# Fitting a nanobody to a SprT-like domain-containing protein

The site on this SprT-like domain-containing protein posed a problem of mixed chemistry. Charged, polar and hydrophobic groups lay close together across helices, loops and a short strand, and any polar group that a binder covers must be compensated for the water it loses. Every structure and binding outcome here is a prediction, with no experimental measurement behind it.

Target sequence: MLYLETTGYNYSQRRCEDIVLWFVAKYLPRHKLDITVNHRGLLREGVYGWCTVQDCDHRPRAFEIELHNRMDPILYTQTLLHELWHVYQHVKGNLKDKGSKRFWKGTDYSLADYSNQPWELEAMEMEIKLYHCYIGLGPESHGKGTPFPNRLTSS

Starting nanobody: QVQLQESGGGLVQAGGSLRLSCAASGSLSSYLGTGWYRQAPGKEREFVATIISNGGTLYADSVKGRFTISRDNAKNTVYLQMNSLKPEDTAVYYCAVFGPGRGGPYSHKIYWGQGTQVTVSS

Residues were numbered sequentially along each chain, not by an antibody scheme. Each round altered the parent, the best design up to that point, in one or more of its binding loops (CDR1 to CDR3).

## Round 1

Should the binder carry arginine 102 to leucine and serine 107 to aspartate, the prediction ran, its affinity would fall. These CDR3 replacements made the loop more negative, but neither the starting design nor the variant could be placed reliably on the target, so contacts offered no explanation. Both replacements were dropped.

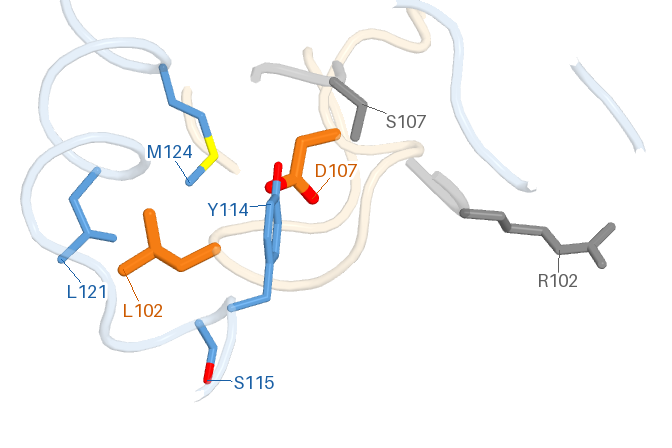
Serine 107 to aspartate and arginine 102 to leucine, with the parent laid onto the new pose, old side chains in gray, new ones in orange and target Tyr114, Ser115, Leu121 and Met124 in blue. The close-ups each come from a single predicted structure, whose polar contacts are dashed; some don't hold up in repeat predictions, and the text doesn't count them.

## Round 2

It was through glycine 103 to threonine and histidine 108 to leucine that the binder was next modified, and its predicted affinity fell. CDR3 gave up a flexible residue and a polar ring, but the binding geometry remained too uncertain to blame either change. The starting design stayed the parent.

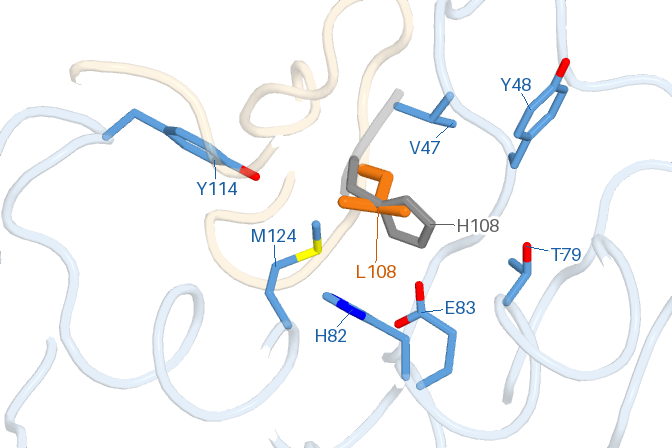
Histidine 108 to leucine, with target Tyr48, Thr79, His82 and Glu83.

## Round 3

With tyrosine 31 to aspartate in CDR1 and serine 107 to lysine in CDR3 introduced, the computed affinity fell. Both put charges at neutral positions, though again there was no trustworthy complex to interpret. Neither was kept.

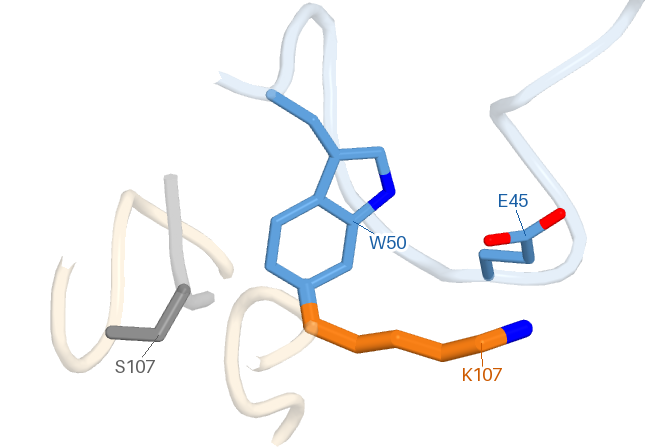
Serine 107 to lysine, with target Glu45 and Trp50 and the parent laid onto the new pose.

## Round 4

Following glycine 56 to lysine and lysine 109 to arginine, predicted binding was greatly enhanced. A credible complex emerged for the first time. In CDR2, Lys56 lay against target Glu125 and formed a salt bridge with it, despite the nearby positive charge of target Lys129. In CDR3, Arg109 rested on target Gly46 and Tyr48.

Holding two separate patches may have settled the binder's orientation, although neither replacement was tested alone. The variant became the parent.

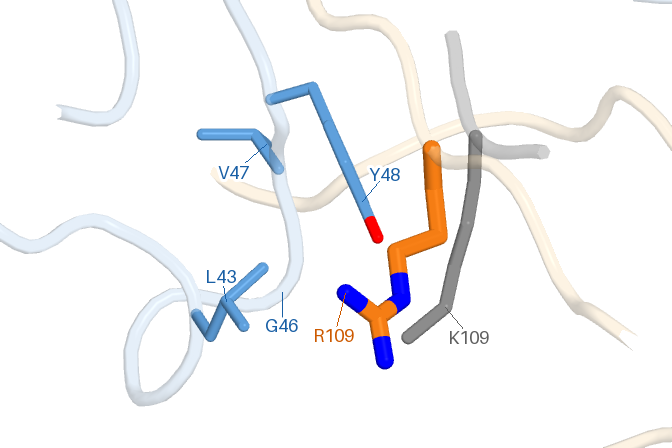
Lysine 109 to arginine, with target Leu43, Gly46, Val47 and Tyr48.

## Round 5

For the variant with arginine 102 to proline and arginine 109 to phenylalanine, both in CDR3, binding was predicted to improve. Binder Arg102 had only grazed the target, whereas Pro102 sat against target Gly46. Phe109 kept the contacts with target Gly46 and Tyr48 and added Val47, a largely nonpolar patch suited to an aromatic ring.

Binder Gly103 also gained main-chain hydrogen bonds with target Glu45 and Gly46. These gains apparently outweighed the loss of binder Gly99's hydrogen bond to target Tyr114 and binder Tyr106's contacts with target Cys51 and His86. Both replacements were carried forward.

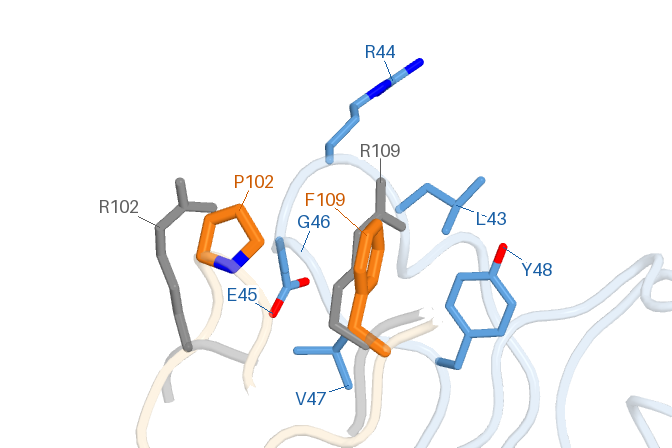
Arginine 109 to phenylalanine and arginine 102 to proline, with target Leu43 through Tyr48.

## Round 6

Isoleucine 52 to leucine in CDR2 and phenylalanine 98 to arginine in CDR3 made the binder bind worse, by prediction. Leu52 stayed on target Met124 but exchanged Glu125 for Leu121. Arg98 preserved the phenylalanine's contact with target Met124 and added a salt bridge to Glu127.

In the binder's framework, Tyr37 lost target Ile74 and Leu75, and Phe47 lost target His132. New contacts with target Ile74 and Ser115 formed elsewhere, suggesting a shifted and poorer fit. The parent was retained.

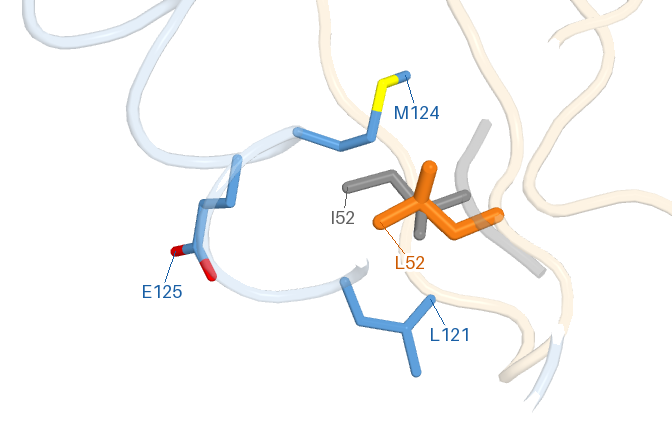
Isoleucine 52 to leucine, with target Leu121, Met124 and Glu125.

## Round 7

Were the binder to carry proline 105 to arginine and isoleucine 110 to threonine, its affinity was expected to fall sharply. In CDR3, Pro105 had skimmed target Tyr114 and Gln117, and Arg105 merely brushed Thr52. Thr110 still met target Tyr48, but offered less hydrophobic surface.

Binder His108 gained a hydrogen bond to target Glu127, while binder Gly103 lost both main-chain bonds and Tyr37 left target Leu75. Removing proline's constraint may have reshaped the loop. Neither replacement was kept.

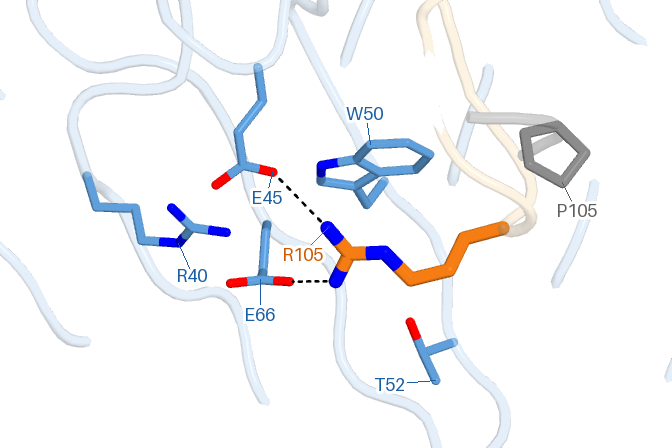
Proline 105 to arginine, with target Glu45, Trp50 and Thr52 and the parent laid onto the new pose.

## Round 8

The binder was modified through phenylalanine 98 to arginine and proline 105 to arginine, and its modelled affinity fell steeply. The new contacts looked favorable: Arg98 kept target Met124, hydrogen-bonded to Gln78 and paired with Glu127, while Arg105 leaned on target Trp50.

Yet binder Gly103 and Tyr37 suffered the same losses as in round 7. Since both rounds replaced Pro105, a role for that proline in shaping CDR3 seemed plausible. The parent stood.

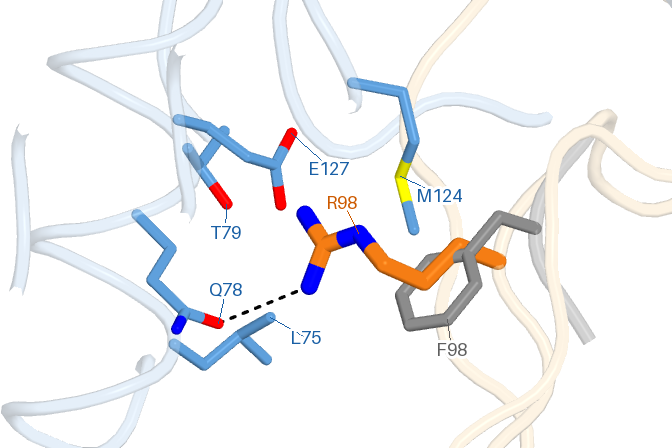
Phenylalanine 98 to arginine, with target Gln78, Met124 and Glu127.

## Round 9

With phenylalanine 98 to arginine and histidine 108 to leucine introduced, the predicted affinity rose. Arg98 retained target Met124 and added a salt bridge to Glu127 and a hydrogen bond to Thr79. Leu108, like the histidine, paired its backbone with target Tyr48 and Gly49 and lay against Thr79 and His82, perhaps at a lower cost in shedding water.

Binder Ile110 picked up target Leu75 as binder Tyr37 and Trp112 released it, and binder Leu32 lost target Leu121. Each replacement had earlier appeared in a losing pair, so the accompanying change evidently mattered. Both entered the parent.

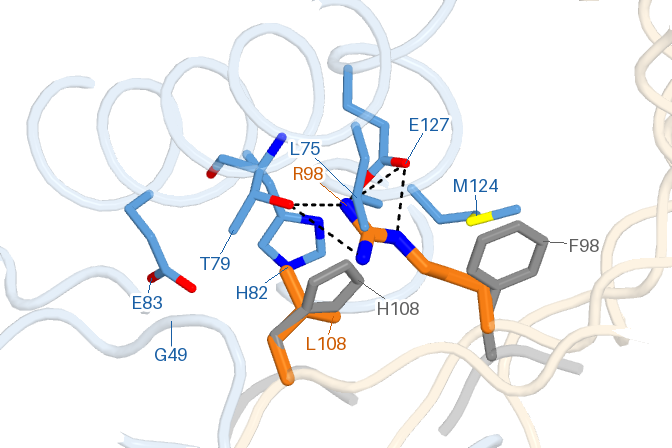
Histidine 108 to leucine and phenylalanine 98 to arginine, with target Thr79, His82, Met124 and Glu127.

## Round 10

Following glycine 103 to serine and isoleucine 110 to methionine in CDR3, computed binding was essentially unaltered. Ser103 made a hydrogen bond to the backbone of target Glu45 in place of glycine's main-chain bonds to Glu45 and Gly46, so that exact pairing appeared dispensable. Met110, also hydrophobic, covered target Tyr48 and Leu75 as isoleucine had. The parent was retained.

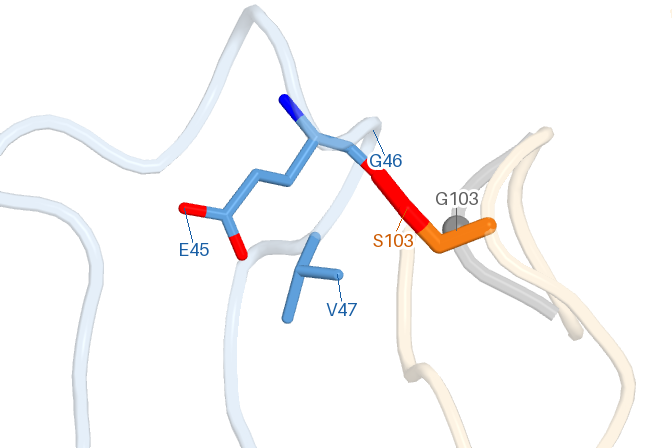
Glycine 103 to serine, with target Glu45, Gly46 and Val47.

## Round 11

For the variant with serine 29 to alanine and proline 102 to alanine, predicted binding persisted almost unchanged. In CDR1, position 29 bonded to target Ser115 through its backbone, which alanine could equally do. Ala102 traded proline's packing against target Gly46 for a main-chain hydrogen bond. Binder Tyr106 and Ser107 also reached the target's Arg102 and Trp50, respectively, without evident benefit. Neither replacement was adopted.

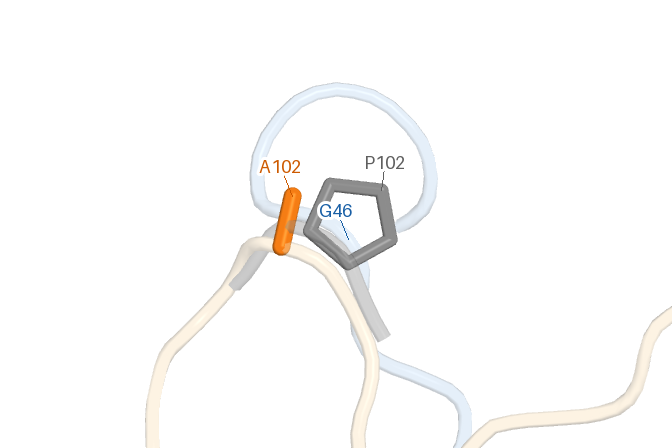
Proline 102 to alanine, with target Gly46.

## Round 12

Lysine 56 to tyrosine and leucine 108 to glutamine made the binder bind far worse in the prediction. Tyr56 still touched target Glu125 but had no charge for a salt bridge. Gln108 kept the backbone pairing and the contact with target His82, and hydrogen-bonded to Glu83, but both it and binder Arg98 lost hold of target Thr79. The missing charge pair, the buried amide or both could have been responsible. The variant was discarded.

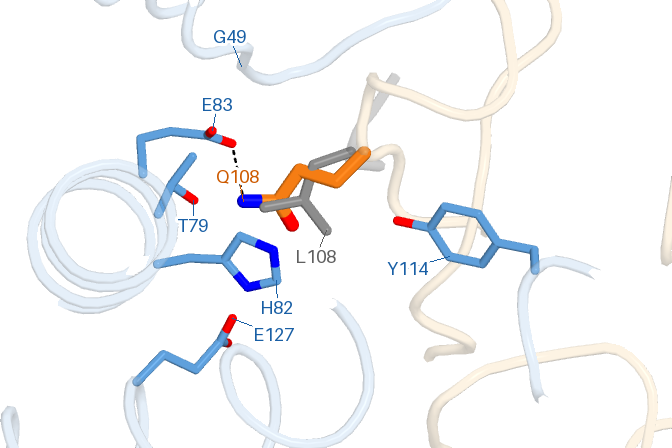
Leucine 108 to glutamine, with target Gly49, Thr79, His82 and Glu83.

## Round 13

Should the binder carry glycine 33 to histidine in CDR1 and isoleucine 52 to lysine in CDR2, its computed affinity would fall severely. In the parent, Gly33 lay at the edge of target Met124, and Ile52 rested on Met124 and Glu125. The variant could not be placed with confidence, so crowding or a buried charge beside the methionine remained conjectures. The parent stood.

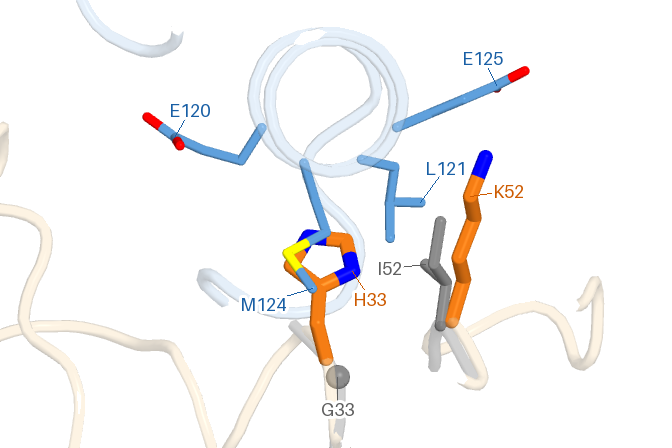
Isoleucine 52 to lysine and glycine 33 to histidine, with target Glu120, Leu121, Met124 and Glu125 and the variant laid onto the parent's pose.

## Round 14

It was through serine 53 to leucine and tyrosine 59 to tryptophan that CDR2 was modified, and predicted affinity held roughly steady. Leu53 swapped a hydrogen bond to the backbone of target Ser115 for packing against that residue, possibly an even trade. Trp59, like the tyrosine, scarcely reached target His132. Binder Leu32 regained target Leu121, but the parent was kept.

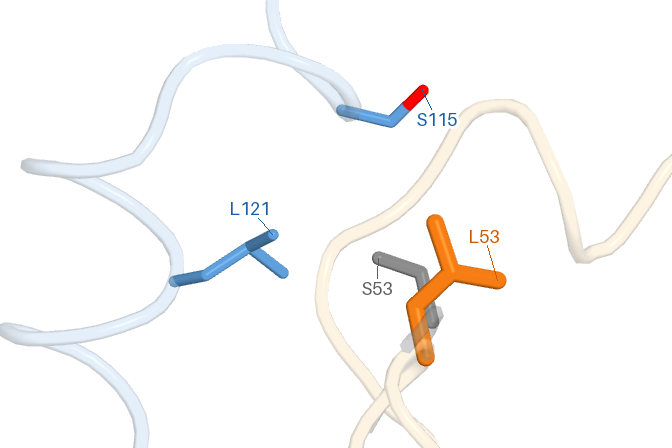
Serine 53 to leucine, with target Ser115 and Leu121.

## Round 15

With serine 53 to threonine and proline 102 to arginine introduced, modelled affinity stayed about level. Thr53 lost the bond to target Ser115 and only brushed Leu121. Binder Arg102 remained against target Gly46 and hydrogen-bonded to the backbones of Arg44 and Gly46, perhaps offsetting binder Gly103's lost bond to Gly46. Neither replacement was carried forward.

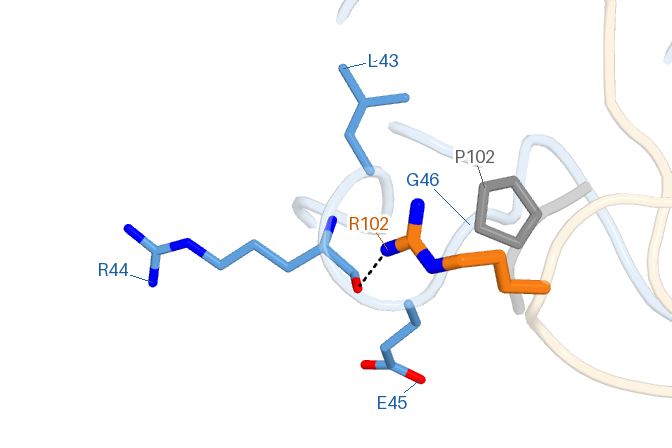
Proline 102 to arginine, with target Leu43, Arg44, Glu45 and Gly46.

## The resulting design and the target's preferences

The best design overall came from round 9. It differed from the start at Lys56, Arg98, Pro102, Leu108 and Phe109, had a confidently modelled interface and was predicted to bind far better.

Final nanobody: QVQLQESGGGLVQAGGSLRLSCAASGSLSSYLGTGWYRQAPGKEREFVATIISNGKTLYADSVKGRFTISRDNAKNTVYLQMNSLKPEDTAVYYCAVRGPGPGGPYSLFIYWGQGTQVTVSS

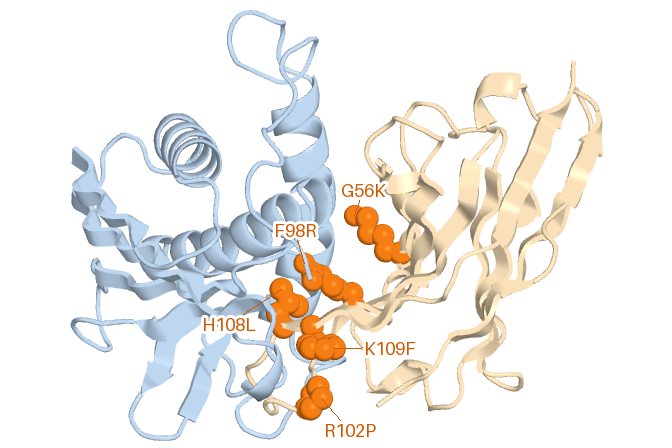
The whole final complex, with the target in pale blue, the binder in pale orange and the side chains that differ from the start as orange spheres.

Because replacements came in pairs, preferences at single positions remained inferences. The predictions favored positive side chains at binder positions 56 and 98, opposite target Glu125 and Glu127, with binder Leu32, Phe47, Ile52 and Leu58 covering the helical surface around target Met124 and Ile128. Framework Tyr37 and Arg45 added a hydrogen bond to target Gln78 and a salt bridge to Asp72.

They also favored a hydrophobic run in CDR3: leucine at 108 against target Thr79 and His82, its backbone paired with the target strand; phenylalanine at 109 over target Leu43, Val47 and Tyr48; and isoleucine or methionine at 110. Binder positions 29, 53, 59, 102 and 103 tolerated the alternatives tried on this design.

The predictions argued against combinations that replaced binder Pro105 with arginine, removed the charge at 56 while making 108 polar, or disturbed Ile52, above all with a charge there and added bulk at 33.